Engineer: The target is an HTH hxlR-type domain-containing protein from Actinomycetota: MRSATGDEPSQAILAAIDLLGQRWMLRVIWELEPGPLGFLDIRRRMGNCSSSMLSDRLQQLQSAALIRKNGQRGAYELTTEGALLAESLQPLWDWSENRTSSGDGNGRIPWRPDR

The starting nanobody, numbered sequentially, is: EVQLVESGGGVVQPGGSLRLSCAASGFSVSRRDLYWYRQAAGIERELIASITADGSTKYVDSVKGRFTISRDNSENTMYLQMNSLRAEDTGLYYCARDLAGLGLELLSLDEAFFYWGQGTLVTVSS

Co-folded model of the target and the binder:
């Protein structure tokens, strides 16, 4: 257990972890990177996930000012802050791709089912 | 890191053709909007062509019908095919990428939010 001696993440880091660590959050951001999508298009791309869960994730992202709804077409799109977040995530995606494809026998990603 | 490297510029006679390349790294060209800009001496950089992540293209009137923007996702490269070149096409050509997900109509076109290449020089002269 960590003590309160300044060895803890900042409140800004904790907020990012709390928001982005929720199931589907990073996936929604990833799906919106190429451009705006309507609710049903997002849901379809995410394997027809629960509508209530997707609606909740979209509402949280809107409340954090990371996405907005285009009023005329009903499509969701990244805000400038959402796009900056997506840029900050790009090294993560690159790392993930390189880990699985760079080693012909060395690039396996560990799976941790006991956690 | 995001990098864009232009190539294919050179000296060509009026009426000639050139193909510019923009080799990208640090992102997939299929997932972002991409742009070609050009800059003639003493003039502000101008947008001339764009291609959205979904493949829609736009051109300014001065190059319509002569220039074609395209990309090859397997090579992670964007191209600009320039035909029927004119003296006024002379300039430094840049490729650029905007921030994620904003599109042409949704992006504030503040150049501070773009990633830019170094440029490749096109000279059209007799």
């Amino acid at each position: 257990m960590r003590s309160a001696t300044g060895d803890e993440p900042s409140q800004a880091i904790l907020a990012a972890i709390d928001l982005l660590g929720q199931r589907w959050m990073l996936r929604v951001i990833w799906e919106l990177e190429p451009g705006p999508l309507g609710f049903l298009d997002i849901r379809r791309r995410m394997g027809n996930c629960s509508s209530s869960m997707l609606s909740d994730r979209l509402q949280q992202l809107q409340s954090a000012a990371l996405i907005r709804k285009n009023g005329q077409r009903g499509a969701y799109e990244l805000t400038t802050e959402g796009a900056l977040l997506a840029e900050s995530l790009q090294p993560l995606w690159d790392w993930s791709e390189n880990r699985t494809s760079s080693g012909d026998g060395n690039g396996r990603i560990p799976w941790r089912p006991d956690r | 890191e995001v990098q864009l490297v232009e190539s294919g510029g050179g000296v060509v006679q009026p009426g000639g053709s050139l193909r510019l390349s923009c080799a990208a790294s640090g992102f997939s060209v299929s997932r972002r909007d991409l742009y070609w800009y050009r800059q003639a001496a003493g003039i502000e950089r101008e947008l001339i062509a764009s291609i959205t992540a979904d493949g829609s293209t736009k051109y300014v009137d001065s190059v319509k019908g002569r220039f074609t923007i395209s990309r090859d996702n397997s090579e992670n490269t964007m191209y600009l095919q320039m035909n029927s070149l004119r003296a006024e096409d002379t300039g430094l050509y840049y490729c650029a990428r905007d921030l994620a997900g904003l599109g042409l109509e949704l992006l504030s076109l503040d150049e501070a939010f773009f990633y830019w290449g170094q440029g490749t020089l096109v000279t059209v002269s007799s």

Analyst: All structures and outcomes here come from comparing computed models of the interface, not from measurements.

Engineer: What's the predicted outcome of S28D, D33N, L107V and F114Y? Of these binder residues, only Asp33 reaches the target, grazing Pro34.

Analyst: An improvement, so this becomes the template. Asn33 still grazes target Pro34, the other three make no steady contact, and binder Ala100 gains a backbone hydrogen bond to target Glu87. Removing a negative charge near target Glu33 may help, but no mutation is isolated.

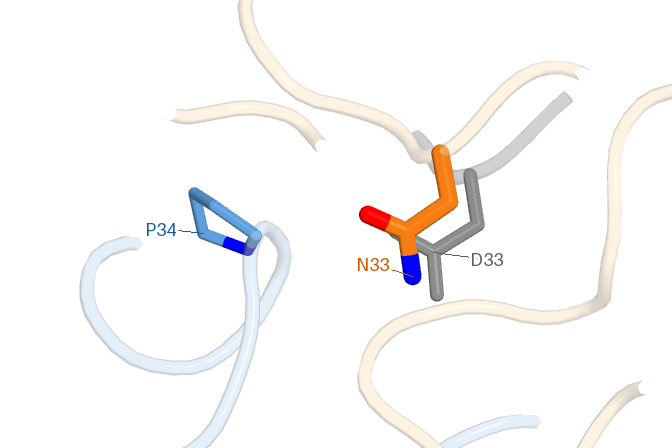
D33N beside target Pro34, with the old side chain gray, the new one orange and the target blue. In every panel, a dashed line is a polar contact in that particular model; the text goes by what most predictions agree on, which may be fewer bonds.

Engineer: Next come G26Y, F27V, R31N and L99V. Gly26 and Phe27 meet target Gln90, Arg31 engages target Trp30, Glu33 and Pro34, and Leu99 rests on target Leu84 and Glu87. What happens?

Analyst: Predicted binding decreases sharply, and no reliable pose emerges. A plausible cause is that short, neutral asparagine cannot replace Arg31's salt bridge to target Glu33.

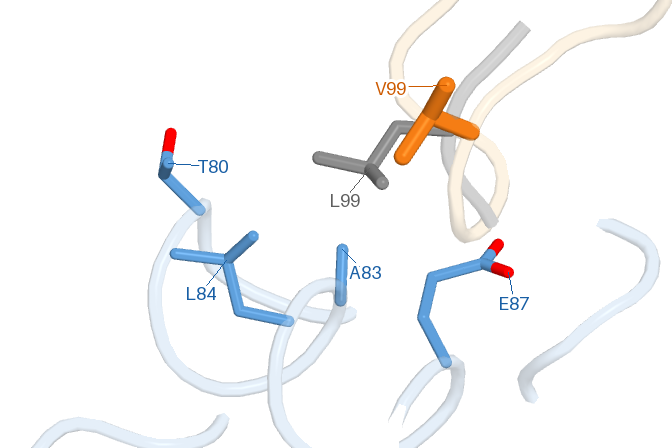
L99V laid onto the template's pose, near target Leu84 and Glu87.

Engineer: Do G26K, R97S, G101D and L102W disrupt the modelled association? The glycine backbones hydrogen-bond to target Gln90 and Glu33 respectively, Arg97 forms a salt bridge with target Glu87, and Leu102 lies against target Ala83.

Analyst: Yes, severe disruption is predicted, with no dependable placement. Serine cannot keep the salt bridge, and aspartate would bring negative charge toward target Glu33; either could contribute.

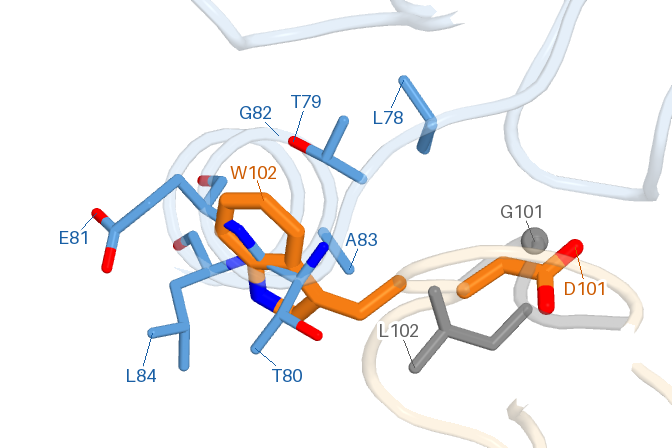
L102W and G101D laid onto the template's pose, along target Leu78 to Leu84.

Engineer: R31Q, R97K, A100Y and Y115A: good idea or bad? The arginines pair with target Glu33 and Glu87 respectively, Ala100 touches both, and Tyr115 hydrogen-bonds to the latter.

Analyst: Bad idea; predicted binding drops steeply, and the pose is uncertain. Lysine keeps a charge but glutamine doesn't, and tyrosine may be too large for alanine's place.

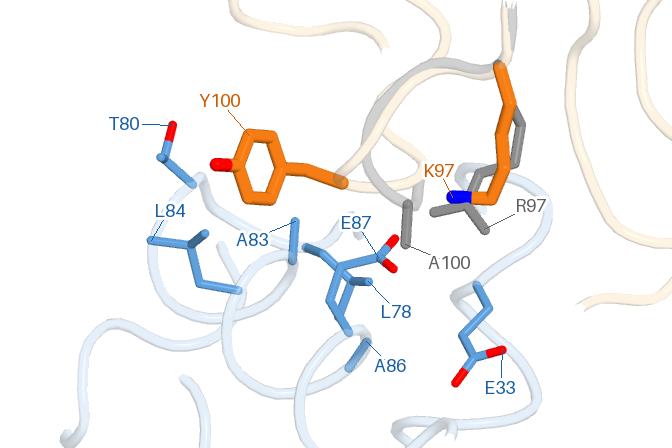
A100Y and R97K laid onto the template's pose, near target Glu33 and Glu87.

Engineer: Suppose N33I, D98T, L99F and G103T are introduced. Leu99 sits against target Leu84 and Glu87, while Asn33, Asp98 and Gly103 only brush target Pro34, Glu87 and Glu77 respectively. What would happen?

Analyst: Binding is predicted to improve, and this becomes the template. Phe99 and Ile33 keep their predecessors' partners, Thr98 has none, Thr103 meets target Pro36, and binder Leu102 adds target Thr80. The aromatic ring may cover the helix better, and losing Asp98 may ease repulsion from target Glu87.

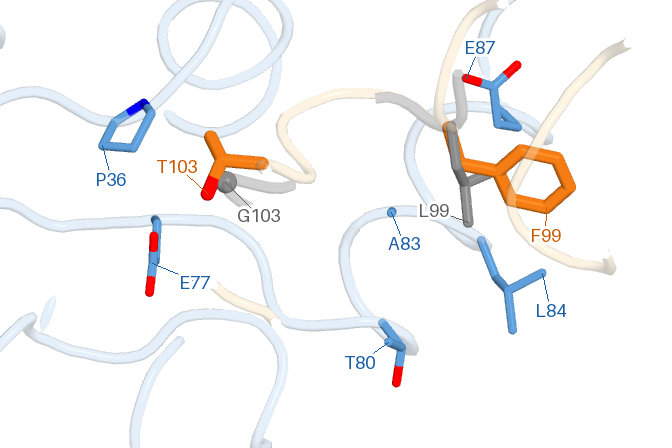
L99F and G103T with target Pro36, Glu77, Leu84 and Glu87.

Engineer: What's the outcome of R97S, A100V and L106Y? Arg97 pairs with target Glu87, Ala100 touches target Glu33 and Glu87, and Leu106 skims target Arg68 and Leu78.

Analyst: A large predicted reduction, without a trustworthy pose. The missing salt bridge is one suspect, and crowding by branched valine is another.

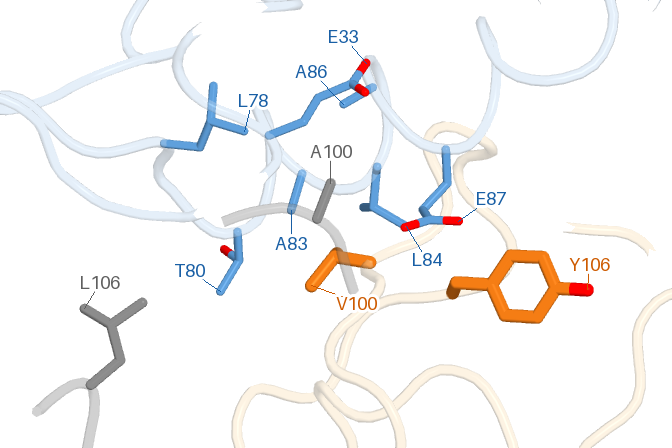
A100V and L106Y laid onto the template's pose, near target Glu33, Leu78 and Glu87.

Engineer: The next design carries A53L, L102F and F113L. Ala53 rests on target Pro34, Leu102 on target Thr80 and Ala83, and Phe113 on that same threonine. What happens?

Analyst: Predicted binding decreases greatly, and the binder can't be placed reliably. All three positions stay hydrophobic, which suggests that size and shape matter at one or more of them.

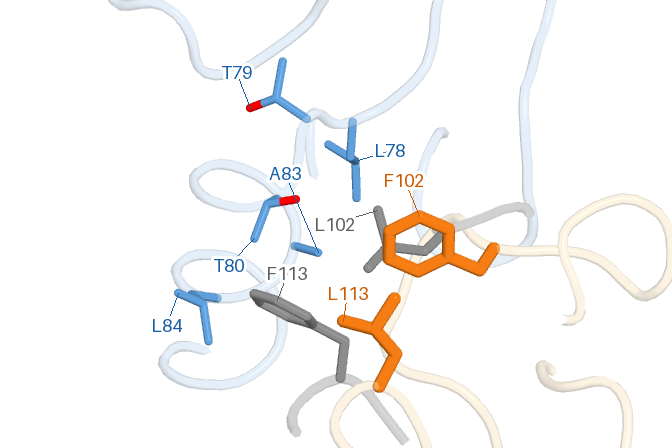
L102F and F113L with target Thr80, Ala83 and Leu84.

Engineer: Do I33N, L104V and A112G disrupt the modelled association? Ile33 grazes target Pro34, and the others have no lasting contact.

Analyst: No, predicted association is promoted, making this the template. The restored Asn33 still grazes target Pro34, while Val104 and Gly112 make no steady contact. Binder Thr103 and Tyr115 lose their packing against target Pro36 and Glu87 respectively, so the contacts don't explain the gain.

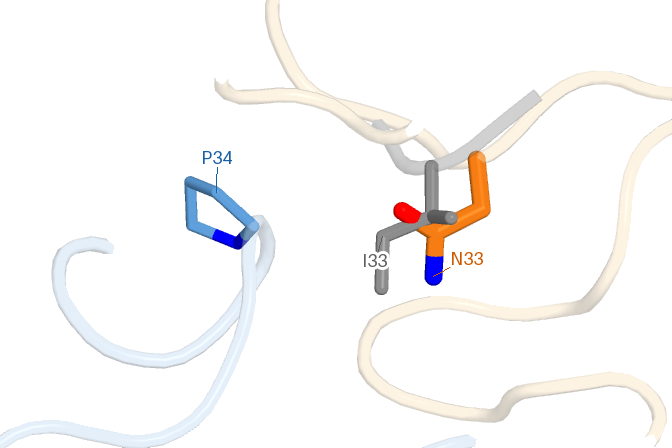
I33N beside target Pro34.

Engineer: R31Y, N33L, R97N and L102H: good idea or bad? The arginines pair with target Glu33 and Glu87, Asn33 brushes target Pro34, and Leu102 covers target Thr80 and Ala83.

Analyst: Bad idea; computed binding falls a long way, leaving no convincing pose. Removing two positive partners of the target's glutamates is the likeliest reason.

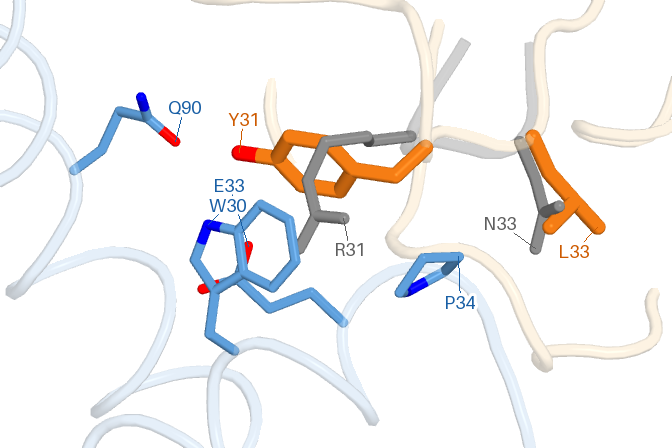
R31Y and N33L laid onto the template's pose, near target Trp30, Glu33 and Pro34.

Engineer: Suppose K58N, F99L, T103S and V107L go in. Phe99 lies on target Leu84 and Glu87, Val107 skims target Thr80, and the others have no steady partner. What would happen?

Analyst: Binding is expected to weaken. Leu99 touches target Ala83, Leu84 and Glu87, and the other new residues hold no contact. Binder Leu102 loses target Thr80 and binder Phe113 loses target Leu84, so the Phe99 ring may help position its neighbours.

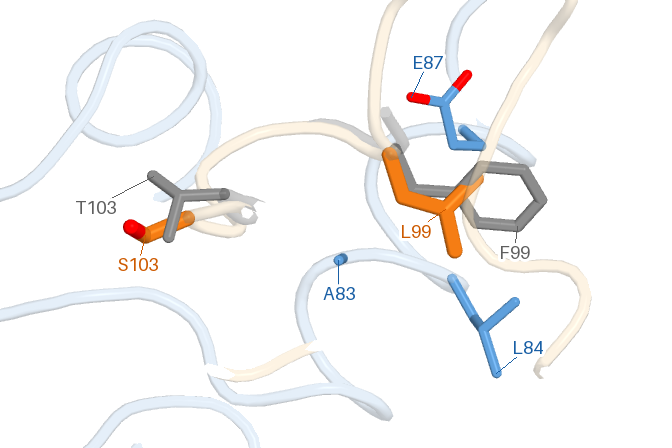
F99L and T103S with target Ala83, Leu84 and Glu87.

Engineer: What's the outcome of R32E, F99Y, L102I and L106D? Arg32 bridges target Glu33 and Glu87, Phe99 and Leu102 line the target helix from Thr80 to Glu87, and Leu106 grazes target Arg68.

Analyst: A large reduction in predicted binding, with the pose unresolved. The reversed charge at binder position 32 probably repels both glutamates, though the other mutations may contribute.

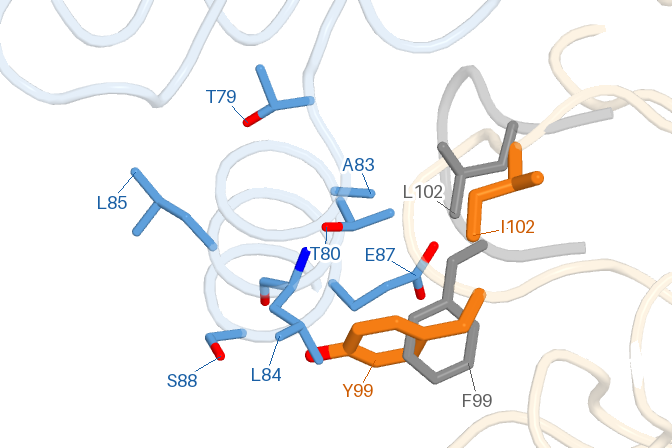
F99Y and L102I laid onto the template's pose, near target Thr80, Ala83, Leu84 and Glu87.

Engineer: Next come T98I, F99L, L106T and D110N. Phe99 covers target Leu84 and Glu87, Leu106 brushes target Arg68, and the others lack steady contacts. What happens?

Analyst: Predicted binding decreases. Ile98 grazes target Glu87, Leu99 adds target Ala83, and binder Arg32 loses its bridge to target Glu87. Binder Leu102 and Phe113 lose the same contacts as in the previous F99L design, which strengthens the case for phenylalanine without isolating it.

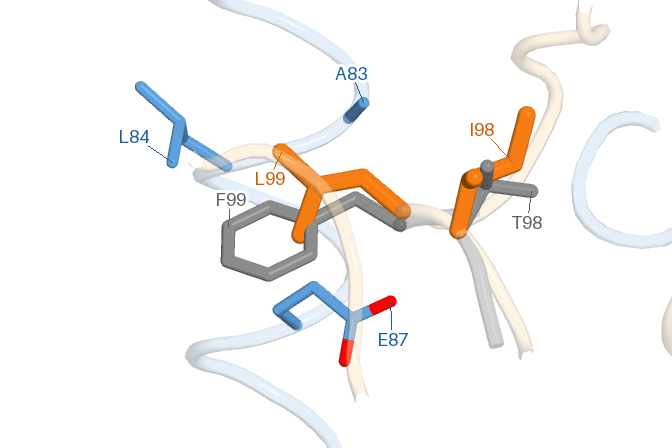
F99L and T98I with target Ala83, Leu84 and Glu87.

Engineer: Do R97L, G101A and L106I disrupt the modelled association? Arg97 pairs with target Glu87, Gly101 bonds backbone to backbone with target Glu33, and Leu106 skims target Arg68.

Analyst: Yes, the predicted disruption is severe, and no pose is credible. Leucine cannot form the salt bridge, and even alanine's methyl group may hinder the close approach that glycine allows.

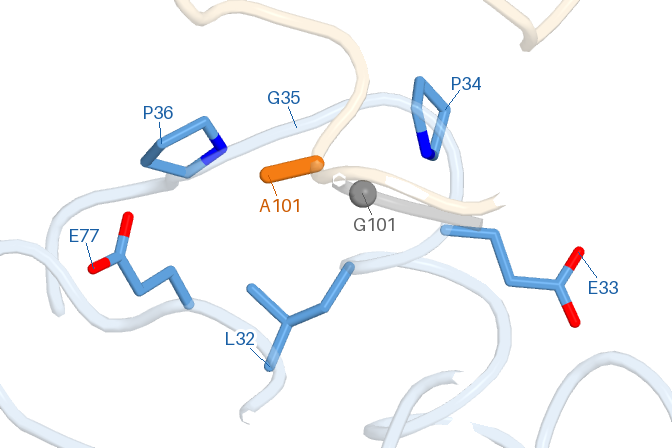
G101A laid onto the template's pose, beside target Leu32 to Pro36.

Engineer: R31T, L106F and Y115F: good idea or bad? Arg31 hydrogen-bonds to target Trp30's backbone, lies against that residue and target Pro34, and pairs with target Glu33. Leu106 and Tyr115 only graze target Arg68 and Glu87 respectively.

Analyst: Bad idea; predicted binding drops sharply, with no reliable placement. Arg31 has the most to lose, so threonine's lack of reach and charge is the probable cause.

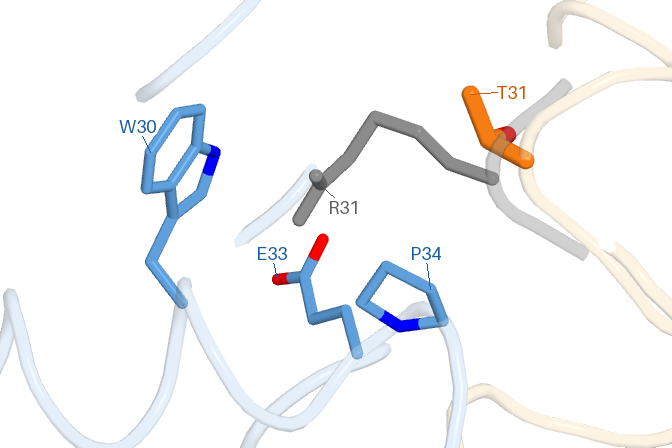
R31T with target Trp30, Glu33 and Pro34.

Engineer: Suppose F27P, R32K, L102M and Y115F are introduced. Arg32 bridges target Glu33 and Glu87, Leu102 rests on target Thr80 and Ala83, and Phe27 and Tyr115 brush target Gln90 and Glu87 respectively. What would happen?

Analyst: Binding is expected to weaken greatly. Lys32 trades both glutamates for a hydrogen bond to target Gln90. Pro27 meets target Gln90 and Asp94, Met102 keeps leucine's partners, and Phe115 lies against target Glu87. Binder Arg31 loses its salt bridge and nears target Arg45, binder Asp28 nears target Glu33, and binder Ala53 leaves target Pro34. The interface appears to shift and bring like charges together, perhaps because lysine can't span both glutamates or proline reshapes the loop.

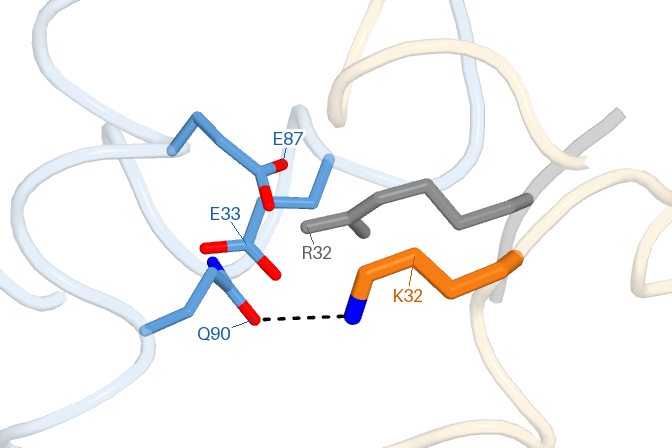
R32K with target Glu33, Glu87 and Gln90.

Engineer: What's the outcome of R97Y, F99I and A100L? All three old residues contact target Glu87, with Phe99 also on target Leu84 and Ala100 on target Glu33.

Analyst: A large predicted reduction, with no dependable pose. As in earlier designs, losing Arg97 and enlarging Ala100 come together, and either could be responsible.

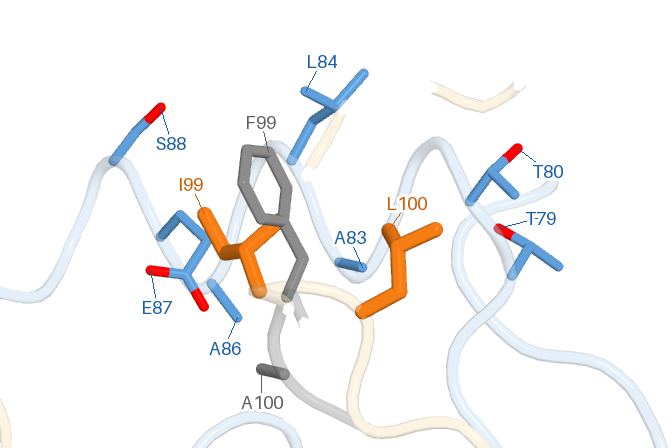
A100L and F99I laid onto the template's pose, near target Ala83, Leu84 and Glu87.

Engineer: Which design comes out best?

Analyst: The template that emerges from I33N, L104V and A112G, which is predicted to bind far better than the start. Overall it carries S28D, D33N, D98T, L99F, G103T, L104V, L107V, A112G and F114Y: EVQLVESGGGVVQPGGSLRLSCAASGFDVSRRNLYWYRQAAGIERELIASITADGSTKYVDSVKGRFTISRDNSENTMYLQMNSLRAEDTGLYYCARTFAGLTVELVSLDEGFYYWGQGTLVTVSS

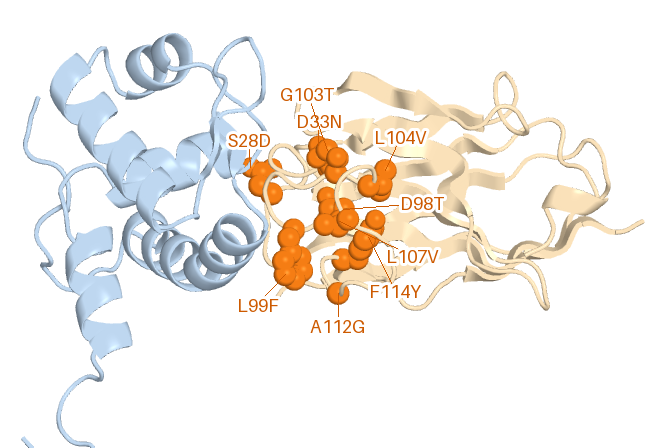
The final complex, with the target pale blue, the binder pale orange and side chains that differ from the start as orange spheres.

Engineer: What does this target want from a binder?

Analyst: The predictions favor arginines at binder positions 31, 32 and 97, facing target Glu33 and Glu87. They favor small Ala100 and Gly101, whose backbones bond to those same residues, and Ala53 against target Pro34. Binder Phe99, Leu102 and Phe113 supply a hydrophobic patch over target Thr80, Ala83 and Leu84.

Because the mutations come in groups, each preference is an inference. Still, the predictions argue against replacing those arginines, even with lysine, adding acids opposite the glutamates, enlarging the small residues, or reshaping the hydrophobic patch.